The target is an acyl carrier protein from Actinomycetota, one of the small, acidic proteins that hold growing acyl chains during biosynthesis. Its binding site spans several helices and the adjoining loops, mixing acidic side chains with exposed hydrophobic ones. The binder was an antibody Fv. Nothing here was measured: all structures and outcomes came from computational prediction.

Target sequence, which may be one domain of the protein: MATTTITRENVEARVVETIAELGPDPAAVTPDATFESLDVDSLDLVELTQVVEDEFGVAIPSEDAVKLKTVGDAIEYVVAHGS

Starting antibody: VH: QVQLQESGPGLVKPSETLSLTCTVSGGSVNDRRSINGWIRQPPGKGLEWIGSIVGGVLPLYNPSLKSRVTISVDTSKNQFSLKMNSMTAADTAVYYCARIQVPSGGRRRGSSRDYFQYWGQGTLVTVSS VL: QSALTQPPSVSGAPGQRVAISCTGSSANIRPGTRVHWYQQLPRTAPKLLIYGNSNRPSGVPDRFSGSQSGTSASLVITGLQPEDEADYFCQSKDSEPFFIVFGTGTKVTVL

Backbone model:
């Protein structure tokens, strides 16, 4: 299974890109932005977790996924669990 | 044309586990644009969301019930299920399965997607010794 | 309290206007929150009545309207008819992301 090398830069770029494809203004997709402020719903969250797993090989179990509140939380999770 | 049908026992003894199943027809239980959930209504009272499974993969649970609830999917039978442990008389209710469906090619933004369009008929579960 | 607060009952004569409030905390309902409404006729499953604060699904008469302001939402029925006698529930989500919360329910009685 080929996965992308995990760096904060790679993860941030892919997470931001994925969220921006879901509808939010790309300029609003910053690490401090909450999923609520971006109108990201649970279906969007599922899509994001699948992209992350496919791209970086990092699974996000449901008990952890529901704790993610900001774009930055998702980035940090992937970085922390991918080393 | 999505239809939902609950099945399971109507009577459960105190402290035992409730198991209910919802059969989905006219759509796939693991559709990535669907949320399938369980909602209950005690006699003469309001609706309480128990939990949902999002896109066939992500379970979400009402925090007040989370410790005793499990929702799962069986894609081979096109079903999703509820298990609720440690049943008491307070859990006597009509149990509904329900589904949110976002159409293929539908809007990603600018419209609400968190409301239940499809409901089963409901099944009464009585907790009695 | 995690449920949204609704009056237990409202009543009106045929042709009158009734309004049902749905009040949450800032954790449930705030500017930008989408509130949905369900009608439940006796001994039947709930049926979607209003979604996204103010949108009516196909088949719902235009005498039903919804709105949201601050921490509250409202369902208004104008031209009240006998078949509108039912229970009505609002729904939103909790600030805990992705959790669904229903209102306590309102019985509408047509006099």
């Amino acid at each position: 299974m080929a996965t992308t090398t995990i760096t904060r830069e790679n993860v941030e770029a892919r997470v931001v890109e994925t969220i921006a494809e879901l509808g939010p203004d790309p300029a609003a997709v910053t690490p401090d932005a909450t999923f609520e402020s971006l109108d990201v719903d649970s279906l969007d969250l599922v899509e994001l977790t699948q992209v992350v797993e496919d791209e970086f090989g990092v699974a996000i179990p449901s008990e952890d996924a529901v704790k993610l509140k900001t774009v930055g939380d998702a980035i940090e999770y992937v970085v922390a669990h991918g080393s | 044309q999505v239809q939902l049908q609950e099945s399971g026992p109507g009577l459960v003894k105190p402290s035992e586990t409730l198991s209910l199943t919802c059969t989905v027809s006219g759509g796939s239980v693991n559709d990535r644009r669907s949320i399938n959930g369980w909602i209950r209504q005690p006699p003469g009272k309001g609706l309480e969301w128990i939990g949902s499974i999002v896109g066939g993969v992500l379970p979400l649970y009402n925090p007040s019930l989370k410790s005793r609830v499990t929702i799962s999917v069986d894609t081979s039978k096109n079903q999703f299920s509820l298990k609720m442990n440690s049943m008491t008389a307070a859990d006597t209710a009509v149990y509904y399965c329900a589904r949110i469906q976002v159409p293929s090619g539908g809007r990603r933004r600018g419209s609400s997607r968190d409301y239940f369009q499809y409901w089963g008929q409901g099944t009464l579960v009585t907790v009695s010794s | 309290q995690s449920a949204l607060t609704q009056p237990p009952s409202v009543s009106g004569a045929p042709g009158q206007r009734v309004a049902i409030s749905c009040t949450g905390s800032s954790a449930n309902i705030r500017p930008g929150t989408r509130v949905h409404w369900y009608q439940q006729l006796p001994r039947t499953a709930p049926k979607l009545l209003i979604y996204g604060n103010s949108n009516r699904p196909s088949g719902v008469p235009d005498r039903f309207s919804g709105s949201q302001s601050g921490t509250s939402a409202s369902l208004v029925i104008t031209g009240l008819q006998p078949e509108d006698e039912a229970d009505y529930f609002c729904q939103s989500k909790d600030s805990e992301p992705f959790f669904i919360v229903f209102g306590t329910g309102t019985k509408v009685t047509v006099l």

Antibody residues carry H: for the heavy chain or L: for the light chain, and are numbered sequentially along each. Target residues have no prefix. Each variant was made from the best design so far and compared with it.

H:Arg109Asp, in CDR-H3, ranked about the same as the starting design. The arginine had lain against Leu22, Gly23, Pro24 and Asp39, hydrogen-bonding to the Asp39 backbone and forming a salt bridge with Asp44. Aspartate, short and negative beside an acidic surface, made no lasting contact. However, H:Arg108 took over the interactions with Asp39, and H:Arg107 bonded to the Ala20 backbone. These neighbors may have covered the loss. The mutation was not kept.

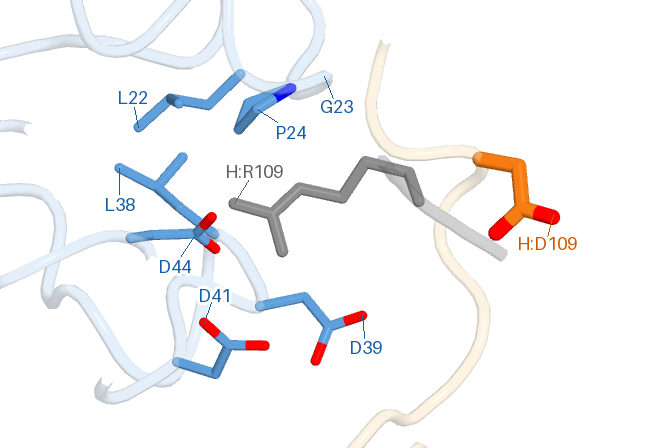
H:Arg109Asp near Leu22, Asp39 and Asp44, with the old side chain in gray, the new one in orange and target residues in blue. The close-ups each come from a single predicted structure, whose polar contacts are dashed; the discussion ignores those that don't recur across predictions.

H:Leu58Lys, in CDR-H2, ranked lower. Leucine had rested on Val46 and Ser62. Lysine still touched Val46, and added a salt bridge to Glu53 and a hydrogen bond to the Ile60 backbone. But the antibody shifted, separating H:Val54 from Ser42, H:Val57 from Val46 and H:Pro59 from Ser62. The new polar contacts apparently did not repay the lost packing, so leucine stayed.

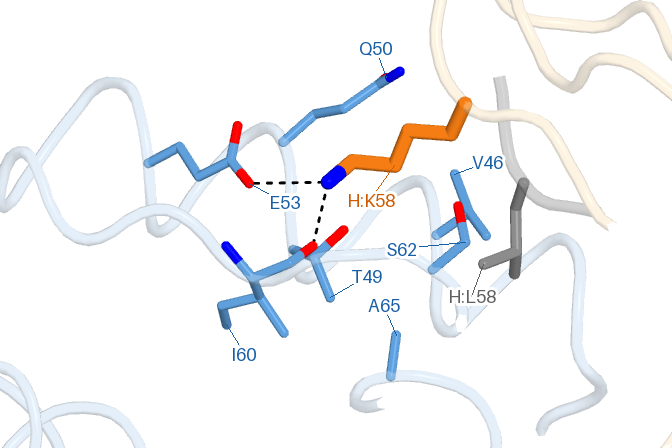
H:Leu58Lys with Val46, Glu53, Ile60 and Ser62.

H:Val54Ile/H:Arg108Tyr/H:Arg109Glu/L:Arg34Lys also ranked below the starting design. In CDR-H2, isoleucine preserved the valine's packing on Ser42, Leu43 and Val46. In CDR-H3, neither new residue held the target, giving up the bond from H:Arg108 to the Glu21 backbone and all the contacts of H:Arg109. The lysine in CDR-L1 only grazed Asp39, where arginine had formed a salt bridge. The pose moved as well, costing contacts at H:Val57, H:Pro59 and L:Phe98. Removing so much positive charge near an acidic surface may have hurt, though no single mutation can be blamed.

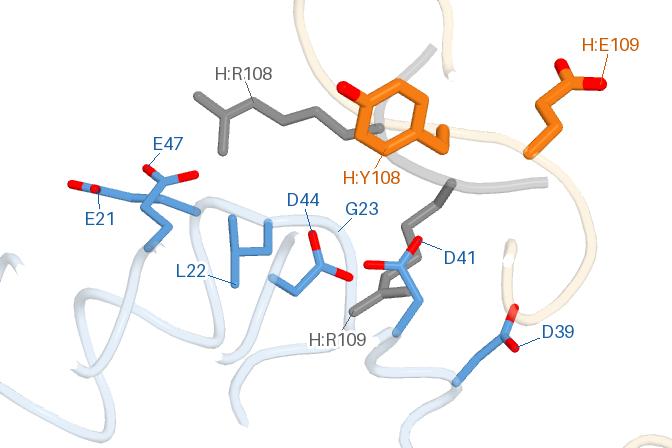
H:Arg109Glu and H:Arg108Tyr with Glu21, Leu22, Asp39 and Asp44.

H:Ser34Val/H:Arg113Gln/L:Arg34Tyr left the ranking essentially unchanged. Valine in CDR-H1 just brushed Leu43, as serine had. Glutamine in CDR-H3 gave up the arginine's salt bridges to Asp41 and Asp44 and its packing on Leu43, while tyrosine lost the salt bridge to Asp39. H:Ser111 gained a backbone hydrogen bond to Asp39, but H:Asp114 came close to the like-charged Asp41. The contacts do not explain why these losses cost so little. The starting design remained the best so far.

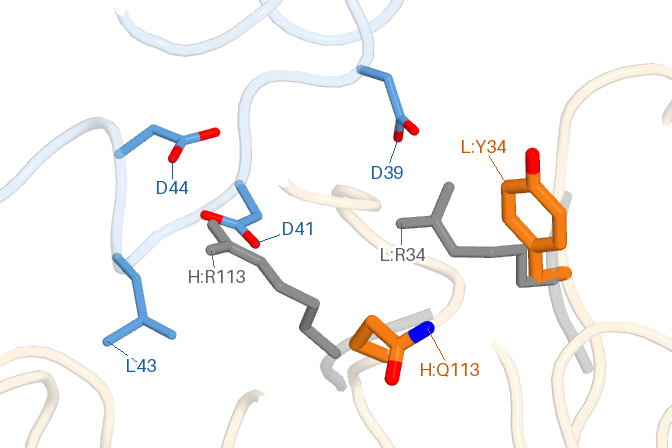
H:Arg113Gln and L:Arg34Tyr with Asp39, Asp41, Leu43 and Asp44.

H:Arg32Leu, in CDR-H1, ranked level with the start. Arginine had leaned on Gln50, whereas the shorter leucine only skimmed Leu43 and Val46. The Gln50 contact therefore seemed to matter little, and leucine offered no real packing in exchange. It was not carried forward.

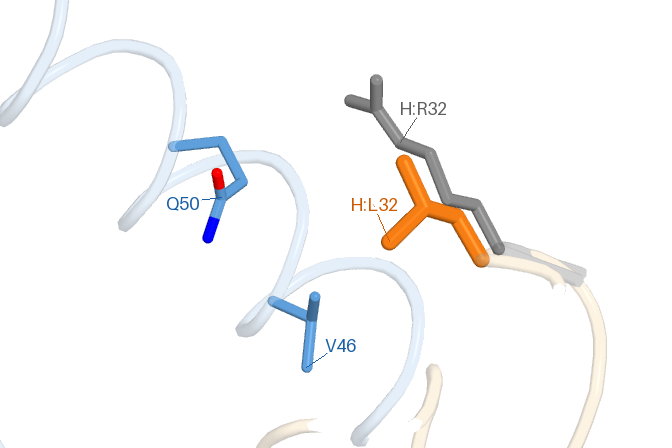
H:Arg32Leu beside Val46 and Gln50.

H:Arg113Lys/L:Arg34Pro/L:Phe98Asn ranked far lower. The antibody could not be placed on the target with confidence, so only the old contacts can be described. The arginines had paired with Asp39, Asp41 and Asp44, and the phenylalanine in CDR-L3 had covered Asp41, Ser42 and Leu45. Since both arginines had already been replaced without an overall penalty, suspicion falls on the loss of the aromatic ring or on proline constraining CDR-L1. Neither was tested alone.

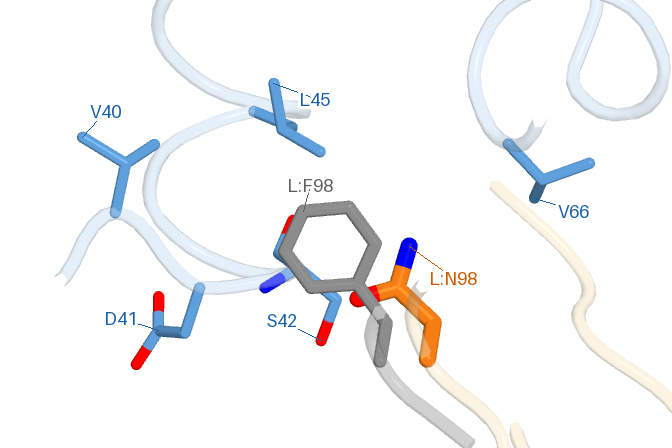
L:Phe98Asn with Asp41, Ser42 and Leu45.

H:Ser34Tyr dropped far down the ranking and produced no reliable pose. The serine had hardly touched Leu43, so a lost contact is an unlikely cause. Valine had been tolerated here in an earlier combination, which suggests that the much larger ring crowded the antibody's own loops.

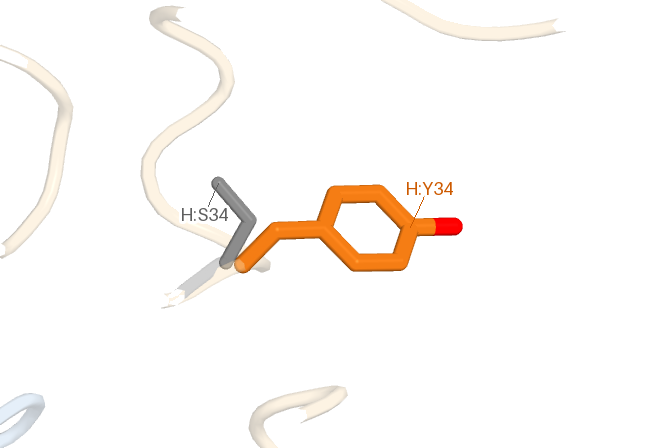
H:Ser34Tyr laid onto the earlier design's pose, with no target residue close enough to draw.

H:Val57Tyr/H:Asp114Asn/L:Lys93Arg ranked higher. In CDR-H2, valine had touched only Val46. Tyrosine reached across Val46, Pro61, Ser62 and Ala65 and hydrogen-bonded to the Ile60 backbone, a good use of a ring with a polar tip. In CDR-H3, asparagine removed a negative charge and bonded to Asp41, while arginine in CDR-L3 formed a salt bridge with Asp39. Neither position had held a steady contact before. H:Leu58 also settled onto Ala65 and Val66, and L:Pro97 onto Glu36, though H:Pro59 left Ser62. Each mutation plausibly helped, but their shares are unknown. This became the best design so far.

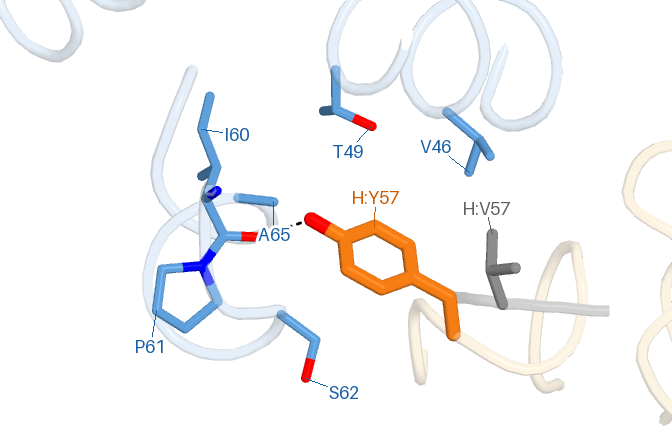
H:Val57Tyr with Val46, Ile60, Pro61, Ser62 and Ala65.

H:Arg108Tyr/H:Arg109Phe/H:Gly110Asn ranked far below that design, with no dependable pose. By then these CDR-H3 residues made only glancing contacts, around Leu22, Gly23 and the aspartates, so lost interactions explain little. Exchanging positive charges for aromatic rings while removing a flexible glycine may have changed both the loop's shape and its attraction to the acidic surface.

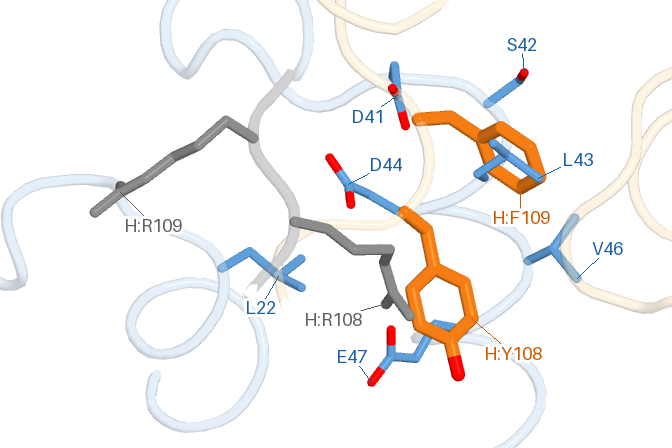
H:Arg109Phe and H:Arg108Tyr laid onto the earlier design's pose, near Leu22, Asp41, Leu43 and Asp44.

H:Ser34Tyr, tried on the improved background, again ranked far lower. As before, serine had barely reached Leu43, and tyrosine left the pose unresolved. The added contacts elsewhere did not rescue it, supporting the idea that this position has little room.

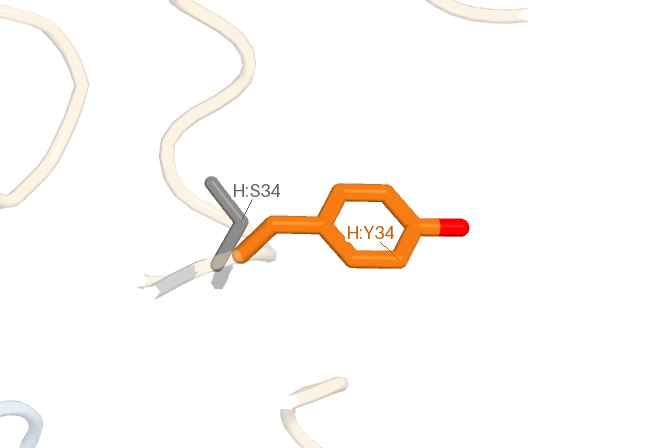
H:Ser34Tyr overlaid on the pose of the best design so far, with no target residue near enough to show.

H:Tyr57Arg/H:Leu58Tyr/H:Arg113Met ranked much lower and could not be confidently positioned. It replaced the tyrosine spanning Val46 and the Ile60 to Ala65 stretch, the leucine on Val46, Ala65 and Val66, and the arginine paired with Asp41 and Asp44. A charged residue beside a bulkier ring probably fitted the largely nonpolar patch poorly, although the lost salt bridges may have contributed.

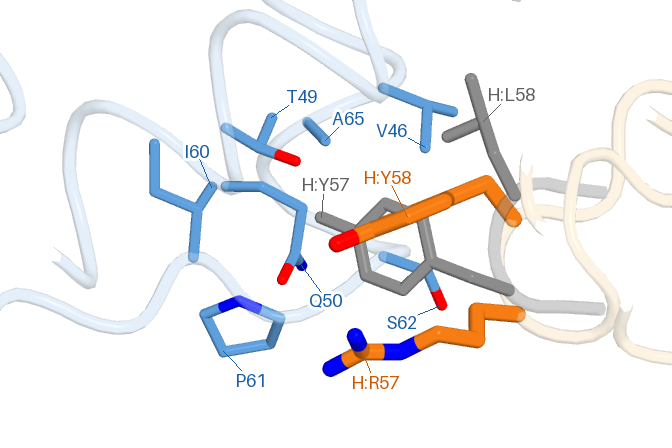
H:Leu58Tyr and H:Tyr57Arg laid onto the earlier design's pose, with Val46, Ile60, Ser62 and Ala65.

With H:Pro59Ala alone, the design ranked higher. This CDR-H2 proline had been only loosely touching Ser62 and Val66, whereas alanine made a backbone hydrogen bond to Ser62. Proline lacks an amide hydrogen and restricts the backbone, so replacing it likely let the loop form that bond. H:Ser111 also gained a backbone bond to Asp39, while H:Tyr57 slipped off Ala65. Alanine was carried forward.

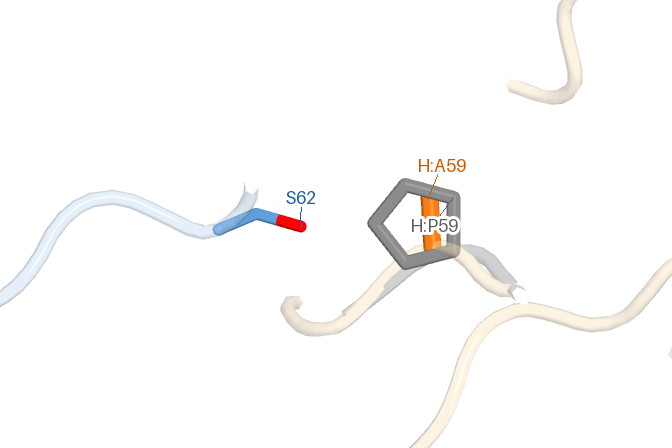
H:Pro59Ala next to Ser62.

H:Arg33Asn/H:Ile100Asn/H:Ser111Arg/L:Glu96Asn ranked higher still. H:Asn33 in CDR-H1 grazed Leu43 as its predecessor had, and H:Asn100 in CDR-H3, like the isoleucine, made no steady contact. H:Arg111 lost the serine's backbone bond to Asp39 and only brushed Asp39 and Asp41. L:Asn96 in CDR-L3 gave up a salt bridge to Lys69. Elsewhere, L:Arg34 regained its salt bridge with Asp39. The contacts do not readily account for the gain, which might reflect loop shape or a better distribution of charge. All four mutations were kept.

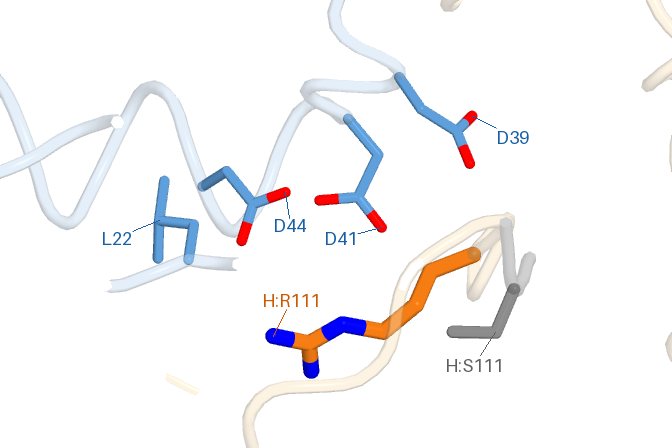
H:Ser111Arg with Asp39, Asp41 and Asp44.

H:Tyr57Ser/H:Arg109Phe/H:Arg113Lys/L:Pro97Met ranked far lower. Tyrosine had been packing on Val46, Thr49 and Ser62 and hydrogen-bonding to Ile60 and Ser62; the small serine scarcely reached Val46 and Gln50. Its neighbor H:Leu58 moved from Ala65 and Val66 to Ser62. Phenylalanine lost the contact with Gly23, and lysine kept Leu43 but neither salt bridge. Methionine in CDR-L3 added Phe35 to the proline's contact with Glu36. Weakened CDR-H2 packing is a plausible cause, but the other mutations cannot be excluded.

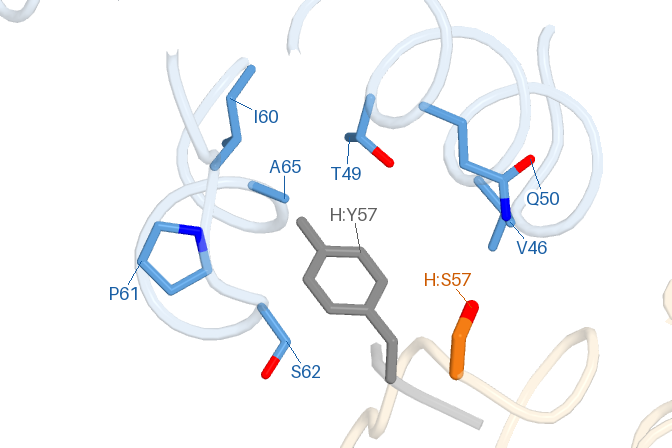
H:Tyr57Ser with Val46, Thr49, Gln50, Ile60 and Ser62.

L:Pro97Glu ranked below the best design so far. Proline had packed against Glu36, which glutamate barely touched. Across the interface, H:Leu58 traded Ala65 for Ser62, and H:Leu60 met Val66. Repulsion between the glutamates is a likely explanation, perhaps with the loss of proline's rigidity. Proline stayed.

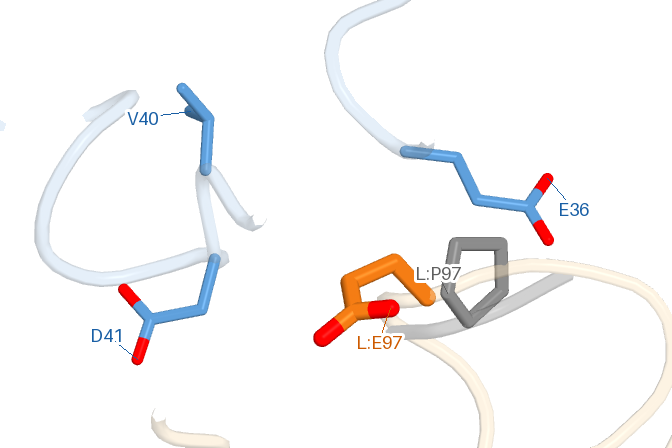
L:Pro97Glu with Glu36, Val40 and Asp41.

The overall best design thus carried H:Arg33Asn/H:Val57Tyr/H:Pro59Ala/H:Ile100Asn/H:Ser111Arg/H:Asp114Asn/L:Lys93Arg/L:Glu96Asn. It ranked far higher than the start, and its interface was predicted with confidence.

Final antibody: VH: QVQLQESGPGLVKPSETLSLTCTVSGGSVNDRNSINGWIRQPPGKGLEWIGSIVGGYLALYNPSLKSRVTISVDTSKNQFSLKMNSMTAADTAVYYCARNQVPSGGRRRGRSRNYFQYWGQGTLVTVSS VL: QSALTQPPSVSGAPGQRVAISCTGSSANIRPGTRVHWYQQLPRTAPKLLIYGNSNRPSGVPDRFSGSQSGTSASLVITGLQPEDEADYFCQSRDSNPFFIVFGTGTKVTVL

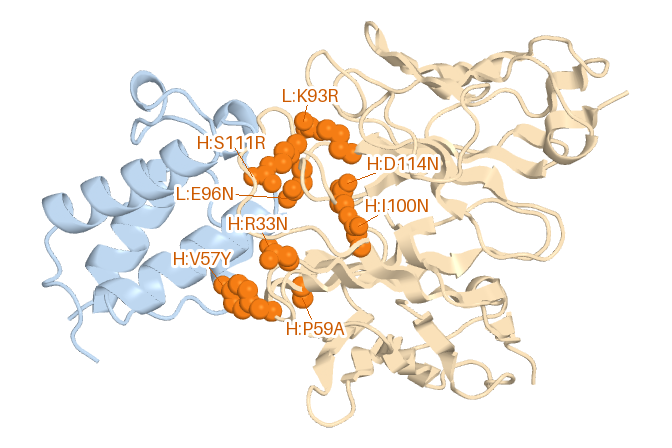
The final complex, with the target in pale blue, the antibody in pale orange and the side chains that differ from the start as orange spheres.

The predictions favor a binder that covers this target's hydrophobic patch and meets the neighboring acidic residues with positive or neutral polar groups. On the patch, H:Ile35, H:Val54 and H:Val102 supplied aliphatic packing against Leu43, and L:Phe98 laid a ring over Ser42 and Leu45. CDR-H2 did best with tyrosine at H:57 and leucine at H:58, covering Val46 and its surroundings, and with alanine at H:59 bonding through its backbone to Ser62.

On the acidic side, the best model paired H:Arg113 with Asp41 and Asp44, L:Arg34 with Asp39, and L:Arg30 and L:Arg93 with Glu36, with L:Pro97 packed alongside. Some arginines could be replaced at no apparent cost, so a single salt bridge should not be assumed essential. The predictions argue against tyrosine at H:34, lysine at H:58 and glutamate at L:97. More tentatively, because these changes came in combinations, they also disfavor removing the rings at H:57 and L:98 or replacing the arginines at H:108 and H:109 with aromatic residues.